A loop proline, the second of an adjacent pair, marked the site where a nanobody (VHH) was modeled against a tyrosine-type recombinase/integrase from Novacetimonas hansenii. All structures and mutational effects described here were computed, not measured.

Target sequence: MQYAIDLGWRDTDHTVGVRRVKVRSVGIHSWTDAEIAQYEAHWPPGSNPRLALAILLYTGQRRSDAVRMGPADTIEGTIRVRQVKTGAELLIPVHPALEIELSAWTDCDAGTFLATERGRPFSVNGFYNNFVSWCADARLPKGCSPHGLRKAAARR

Starting binder: EVQLVESGGGLVQPGRSLTLSCAASGFQNDKYVYGWYRQAPGKQRELVAAIREGYTWLADSVKGRFTISRDNAKNSIYLQMNSLRPEDTALYYCARIDFKHRFRHRIYWGQGTQVTVSS

Computed backbone of the complex, before any changes:
Amino acid sequence: MQYAIDLGWRDTDHTVGVRRVKVRSVGIHSWTDAEIAQYEAHWPPGSNPRLALAILLYTGQRRSDAVRMGPADTIEGTIRVRQVKTGAELLIPVHPALEIELSAWTDCDAGTFLATERGRPFSVNGFYNNFVSWCADARLPKGCSPHGLRKAAARR
Amino acid sequence: EVQLVESGGGLVQPGRSLTLSCAASGFQNDKYVYGWYRQAPGKQRELVAAIREGYTWLADSVKGRFTISRDNAKNSIYLQMNSLRPEDTALYYCARIDFKHRFRHRIYWGQGTQVTVSS
């Protein structure tokens, strides 16, 4: 997270708050519907980047949990998730759009839905780096992150 | 050898319809993803429709107006474009997306067919 974030009261804006102590904001950009559409217009169904989007968007989970999900966690149209951060156990219904992406590949040798080019599970940081690269390839703004997509999932 | 030949583009008035066709050589595997991309001047090429065995996808911008289909007997993929808008003006490309495994893919492109919707 960069300290380049202003609270929207910039030098050219003389409205409320600009003339006081500048407040640093650490905000995660929530993806817009247009940004999601742009990502989908670049990465076709069946691709690794498209599966990643579907998992994050349709389960609403953190990247640390998303990288651990696999076929063994699937129970009768749900995905069982034990959240790393909270310890909570959830049963998340599999959205039809996510099911379509999961069904594109039946071979999960890594034991996880998301896998690297070498067929291994992602580390949390490795996934983050790849996801940012996939967003850049789709020409999305640099602020588009897995966490921001999780925020967009909550808004939907 | 993969070859994709598009046809059916043209100049149309807003609100009218066009059908794009793509003749694909080597169209033997239902696991291949076929798609229609479009590229307007100065814009990035974007996927608007995709089809695979038992599955179709349409971009939000064209949902309810466009339909993608395929005819295995003719080795052809179709894009039915209804209620065309000036914003649909673009060079439309048929594509085959080969996933050797989900970690790598190759896209084979047609030459493109121009669709122009004059306002």

Numbering runs sequentially along each chain, without an antibody scheme. In the starting complex, binder Ala50 and Trp57 of CDR2 rested on that proline, target Pro45. Binder framework residue Leu47 met target Ala41 and Pro44, while CDR3 reached from the proline loop to target Glu117. Each variant was made from the running best and compared with it, and all mutations were in the binder.

Arg102Gly removed a CDR3 side chain that lay against target Trp105 and hydrogen-bonded to the backbone of target Phe113; the residue's own backbone paired with that of target Asn48. Predicted engagement of the target waned sharply. The variant could not be placed reliably, suggesting that the starting loop depended on the arginine for anchoring or shape.

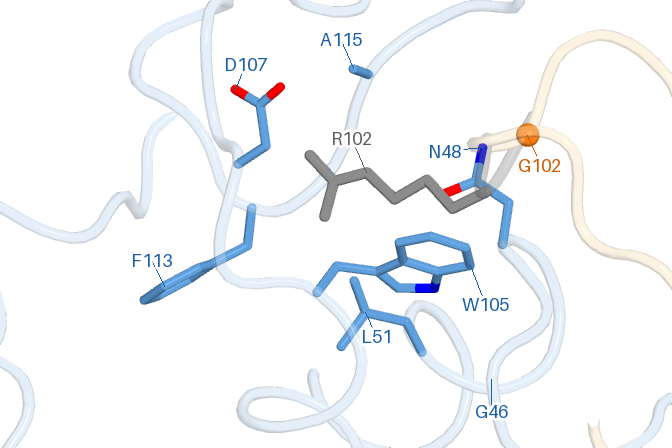
Arg102Gly on the earlier pose near target Asn48, Trp105 and Phe113, with the old side chain gray, the new residue orange and target residues blue. In every panel, a dashed line is a polar contact in that particular model; the text goes by what most predictions agree on, which may be fewer bonds.

Val33Asn altered a CDR1 residue that only grazed target Pro45. It left the modeled hold on the target tighter, and the variant became the running best. The asparagine made no lasting contact with the target, so the contacts did not explain the gain.

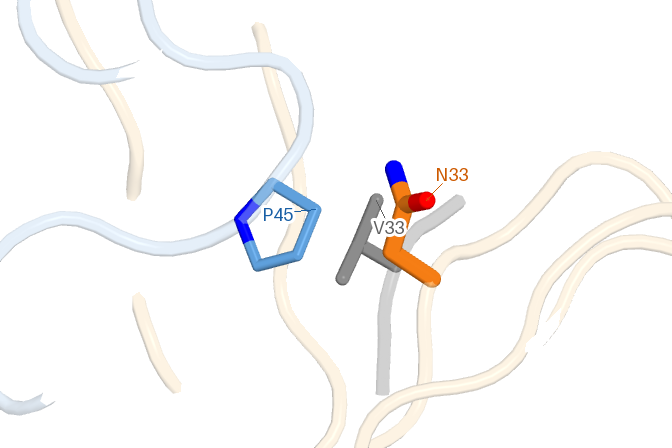
Val33Asn beside target Pro45.

Trp57Glu put an acid in place of the CDR2 ring that covered target Glu40, Pro45 and Arg50. With this mutation, affinity was expected to decrease. The glutamate formed a salt bridge with target Arg50 but sat near the like charge of target Glu101. Repulsion and lost ring packing probably outweighed both the bridge and new hydrogen bonds from binder Gln44 and Arg52.

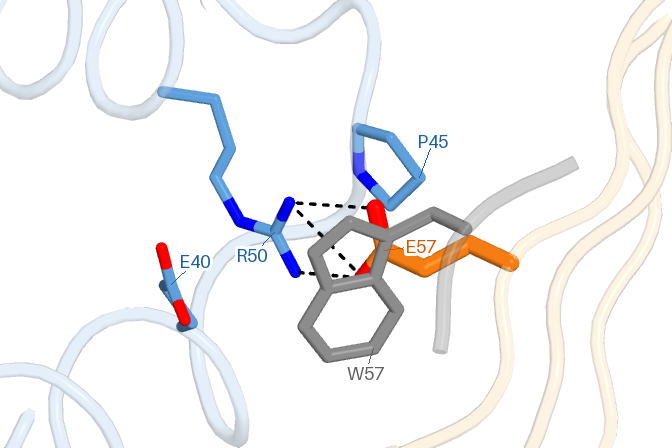
Trp57Glu with target Glu40, Pro45 and Arg50.

Trp57Met/Ile97Tyr/Phe103Thr changed the same tryptophan along with two CDR3 residues: the isoleucine touched target Pro44, and the phenylalanine lay across target Asn48, Ala115, Thr116 and Glu117. When the combination was modeled, the complex was severely destabilized. No dependable binding arrangement emerged. Giving up both existing aromatic contacts was a plausible cause, but no single mutation could be blamed.

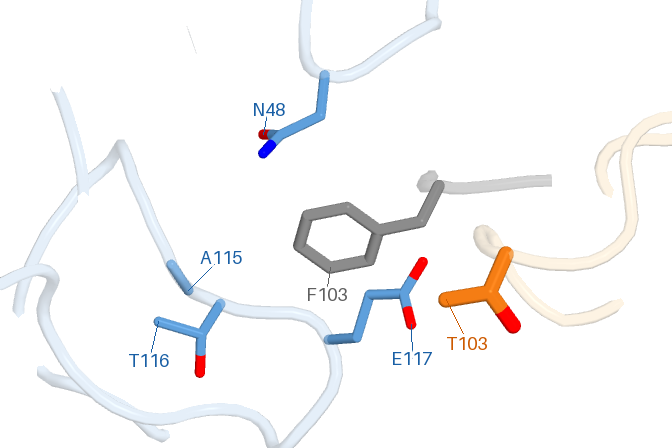
Phe103Thr on the earlier pose, with target Asn48, Ala115, Thr116 and Glu117.

Ile97Trp/Arg102Gly/Arg104Val replaced, respectively, the isoleucine on target Pro44, the arginine contacting target Asn48, Trp105, Asp107 and Phe113, and an arginine that brushed target Glu117. The predicted result was an improvement, and all three mutations were carried forward. Binder Trp97 and Val104 both rested on target Pro44, binder Gly102 kept the backbone bond to target Asn48, and binder His101 gained contacts with target Asn48 and Glu117. The glycine that had been damaging alone was thus acceptable here, perhaps because nonpolar packing on the proline now anchored the loop. The individual contributions were not separated.

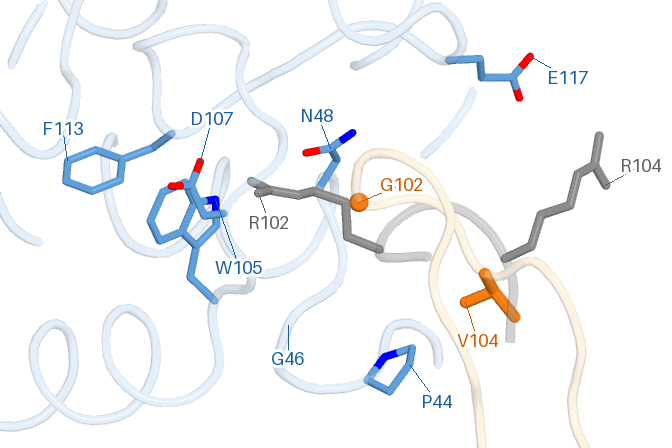
Arg102Gly and Arg104Val with target Pro44, Asn48, Trp105 and Glu117.

Trp57Glu was then made in the new running best, where the tryptophan contacted target Pro45, Arg50 and Ile100. The mutation again compromised predicted affinity. The glutamate still touched target Pro45 and paired with target Arg50, but remained close to target Glu101. In both backgrounds, a broad uncharged ring appeared to suit this patch of mixed charge better than an acid.

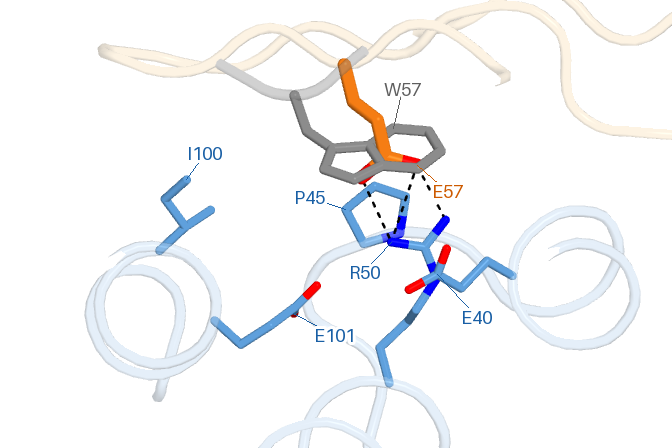
Trp57Glu with target Pro45, Arg50, Ile100 and Glu101.

Phe103Leu exchanged the ring lying among target Asn48, Thr116, Glu117 and Trp134 for a smaller aliphatic group. Computed engagement of the target waned. Of those partners, the leucine retained only Glu117, and binder Arg52 lost its hydrogen bond to target Ala104. Leucine probably lacked the reach and flat face needed to span this surface.

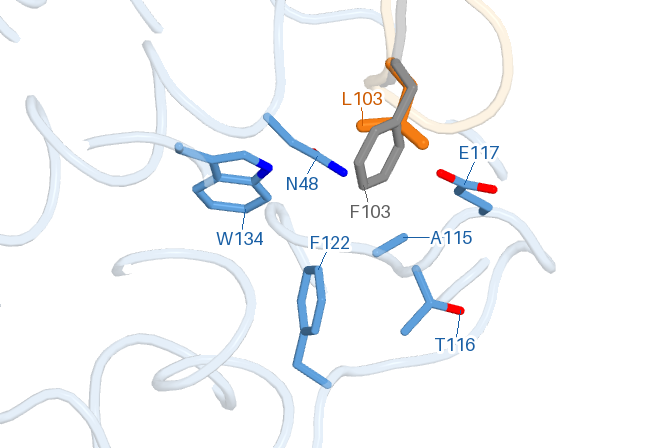
Phe103Leu with target Asn48, Thr116, Glu117 and Trp134.

His101Asp changed a CDR3 residue that lay along target Glu117, Arg118 and Gly119, bonding to the Glu117 backbone and, through its own backbone, to target Asn48. It left the predicted hold much looser. The aspartate found no stable partner, the binder shifted, and the backbone bond between binder Gly102 and target Asn48 was lost. A short acid was probably unwelcome beside target Glu117.

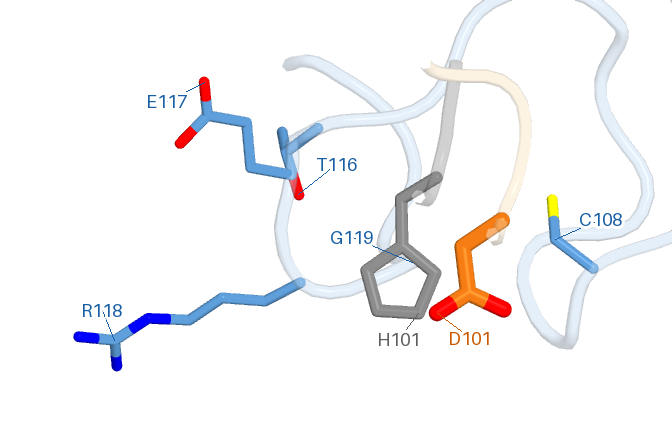
His101Asp with target Glu117, Arg118 and Gly119.

Val104Leu lengthened a CDR3 side chain resting on target Pro44. Affinity was expected to decrease steeply as a result. The leucine made no persistent target contact, and binder His101 lost its packing against target Glu117 and Arg118. The compact, beta-branched valine may have supported a loop shape that leucine could not.

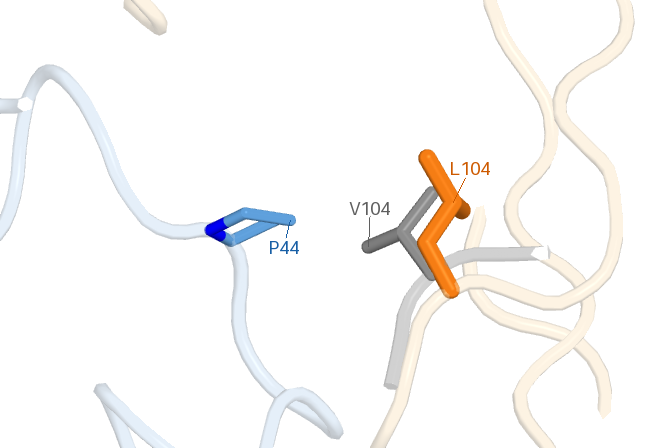
Val104Leu beside target Pro44.

Gly54Ala added a methyl group to a CDR2 residue in marginal contact with target Ser103. When it was modeled, the complex was destabilized. The alanine did not settle against the target, binder Arg52 lost its bond to the target Ala104 backbone, and binder Tyr55 came off target Pro45. The cost was probably indirect, arising from an adjustment of CDR2.

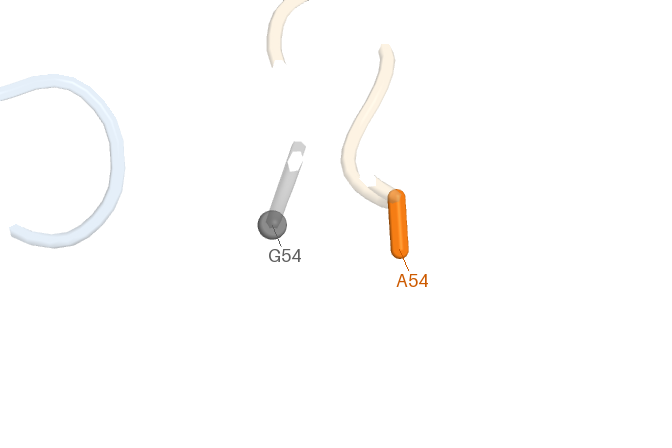
Gly54Ala, with no target residue near enough to be drawn.

Gly102His introduced a side chain where the binder had only a backbone hydrogen bond to target Asn48. In sum, the prediction was a setback. The histidine kept that bond, touched target Asn48, Trp105, Thr106 and Cys108, and hydrogen-bonded to target Trp105 and Thr106. However, binder His101 lost its backbone bond to target Asn48, so the added contacts may have come at the expense of loop geometry.

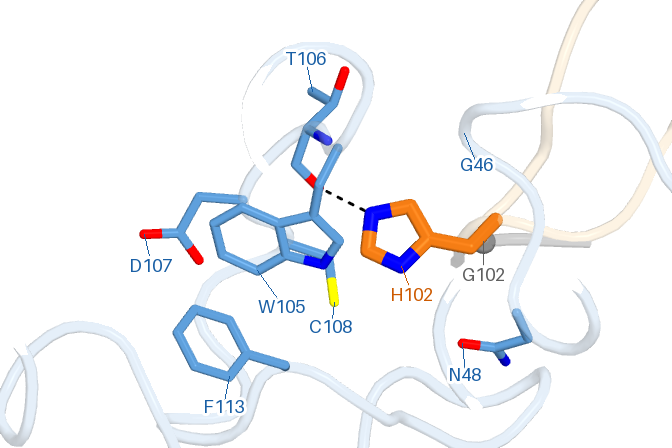
Gly102His with target Asn48, Trp105, Thr106 and Cys108.

Phe99Thr replaced a CDR3 ring lying on target Gly46 and Ser47. The mutation boosted predicted affinity and joined the running best. The threonine only skimmed target Gly46 and Thr106, but binder Trp97 gained a hydrogen bond to the target Pro45 backbone, and binder Tyr55 reached target Ile100. A smaller residue may have let its neighbors seat better, even though binder Phe103 and Val104 gave up some packing.

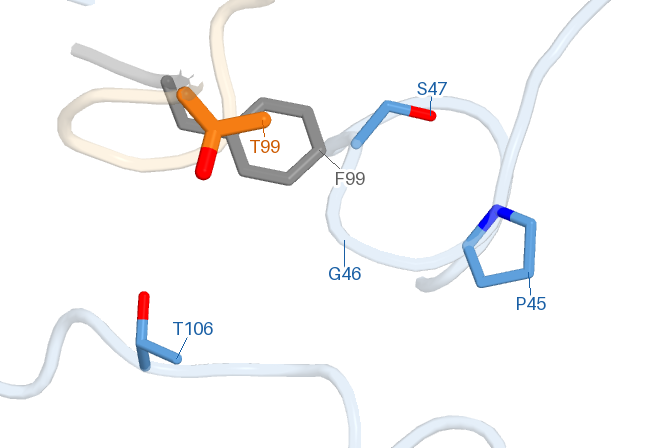
Phe99Thr with target Pro45, Gly46, Ser47 and Thr106.

Gly102Met placed a flexible, nonpolar side chain on the residue whose backbone paired with target Asn48. Modeled engagement of the target waned. The methionine preserved the pairing and nestled against target Gly46, Asn48, Leu51 and Trp105, while binder Arg52 lost its bonds to the backbone of target Ser103 and Ala104. As with histidine, filling this space seemed to disturb hydrogen bonds elsewhere.

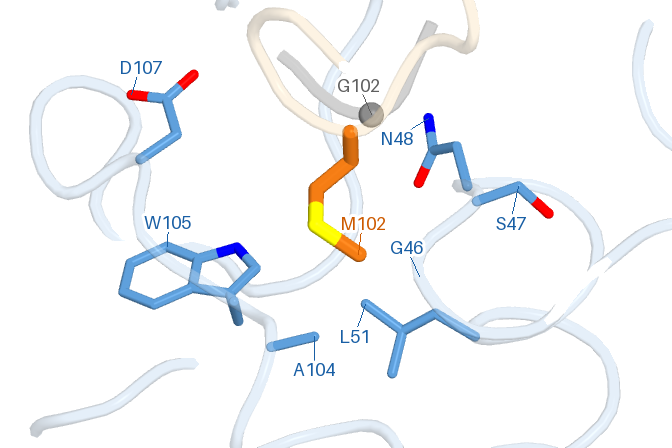
Gly102Met with target Gly46, Asn48, Leu51 and Trp105.

Gln28Thr/Tyr55Trp/Phe103Gly altered a CDR1 glutamine without a regular target partner, the tyrosine spanning target Pro45, Ile100, Ser103 and Ala104, and the phenylalanine on target Glu117. Together they left the computed hold far looser. The binder shifted, the tryptophan retained only target Pro45 and Ala104, and the glycine scarcely reached target Asn48. Loss of the phenylalanine ring may have contributed, as in Phe103Leu, but its effect was not isolated.

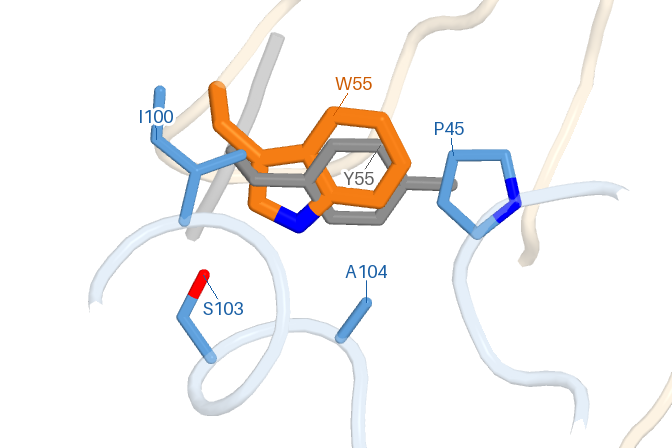
Tyr55Trp with target Pro45, Ile100, Ser103 and Ala104.

His105Pro changed a CDR3 residue that by then had no consistent target contact. With proline there, affinity was expected to decrease. The new ring met target Trp43, Pro44 and Ser47, but the binder moved and its Arg52 lost the bonds to target Ser103 and Ala104. Proline's restricted backbone may have repositioned CDR3 at the expense of CDR2.

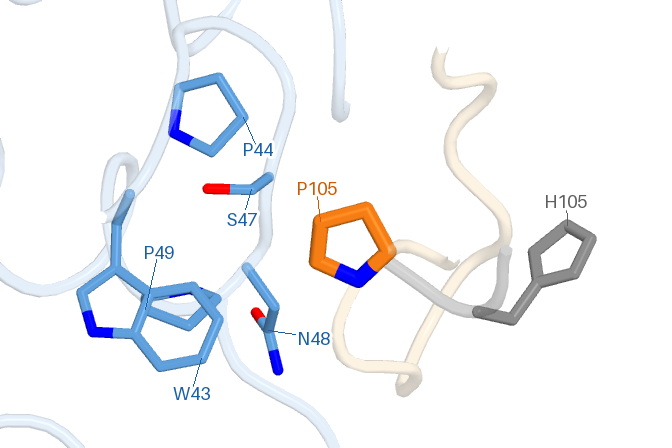
His105Pro near target Trp43, Pro44 and Ser47, with the old binder laid onto the new pose.

Lys100Gly removed a charged CDR3 side chain that made no sustained contact with the target. When it was modeled, the complex was essentially unaffected, and the mutation was not retained. The glycine likewise had no partner, although binder Thr99 and Val104 gained packing on target Gly46 and Pro44, respectively. The lysine apparently contributed little.

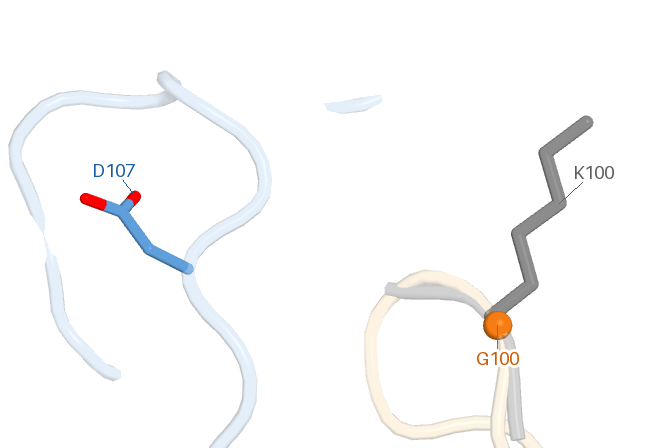
Lys100Gly near target Asp107.

Gly54His put a ring at the CDR2 position that grazed target Ser103. The predicted change was neutral, and glycine stayed. The histidine did not engage the target. Binder Arg52 traded contacts at target Ser103 and Ala104 for packing on target Trp105 and a salt bridge with target Asp107, while binder Tyr55 left target Pro45. The new contacts may have offset the losses, a compensation absent with alanine.

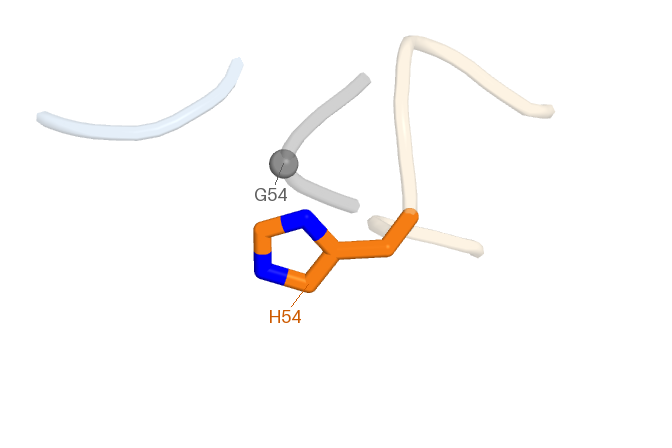
Gly54His, with the old binder laid onto the new pose and no target residue near enough to be drawn.

Thr99Tyr installed an aromatic ring where threonine lightly touched target Gly46 and Thr106. The mutation severely compromised predicted affinity. The tyrosine lay on target Gly46 and Ser47 and hydrogen-bonded to the backbone of target Pro45 and Ser47. These contacts did not explain the loss, although the result agreed with Phe99Thr in suggesting that bulk was unfavorable here.

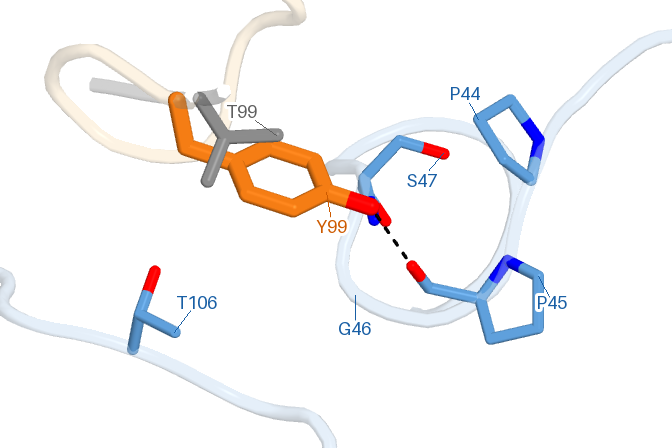
Thr99Tyr with target Pro45, Gly46, Ser47 and Thr106.

The best design overall carried Val33Asn/Ile97Trp/Phe99Thr/Arg102Gly/Arg104Val. It was predicted to bind far better than the starting nanobody, and its interface was modeled with confidence.

Final binder: EVQLVESGGGLVQPGRSLTLSCAASGFQNDKYNYGWYRQAPGKQRELVAAIREGYTWLADSVKGRFTISRDNAKNSIYLQMNSLRPEDTALYYCARWDTKHGFVHRIYWGQGTQVTVSS

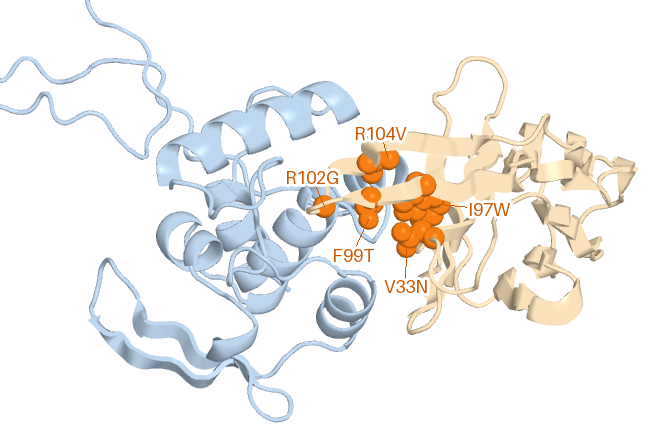
The whole final complex, with the target pale blue, the binder pale orange and side chains that differ from the start as orange spheres.

Taken together, the predictions favored a binder that covered target Pro44 and Pro45 with nonpolar and aromatic groups and hydrogen-bonded to the surrounding target backbone. Binder Leu47, Ala50, Tyr55, Trp57 and Trp97 supplied that cover, although only Trp57 was tested alone. Binder Arg52 bonded to the backbone of target Ser103 and Ala104, and several setbacks coincided with the loss of those bonds. Asparagine was preferred to valine at binder position 33 for no evident contact reason.

In CDR3, the predictions favored small threonine at 99, histidine at 101 and phenylalanine at 103 against target Glu117, and compact valine at 104. Glycine was preferred at 102, pairing its backbone with target Asn48, but only in designs that also carried binder Trp97 and Val104. The predictions argued against acids at binder positions 57 and 101, aromatic rings at 99, smaller residues at 103, leucine at 104, proline at 105 and alanine at 54. They also argued against adding contacts for their own sake: histidine or methionine at 102 and tyrosine at 99 each touched more of the target, yet lowered predicted affinity.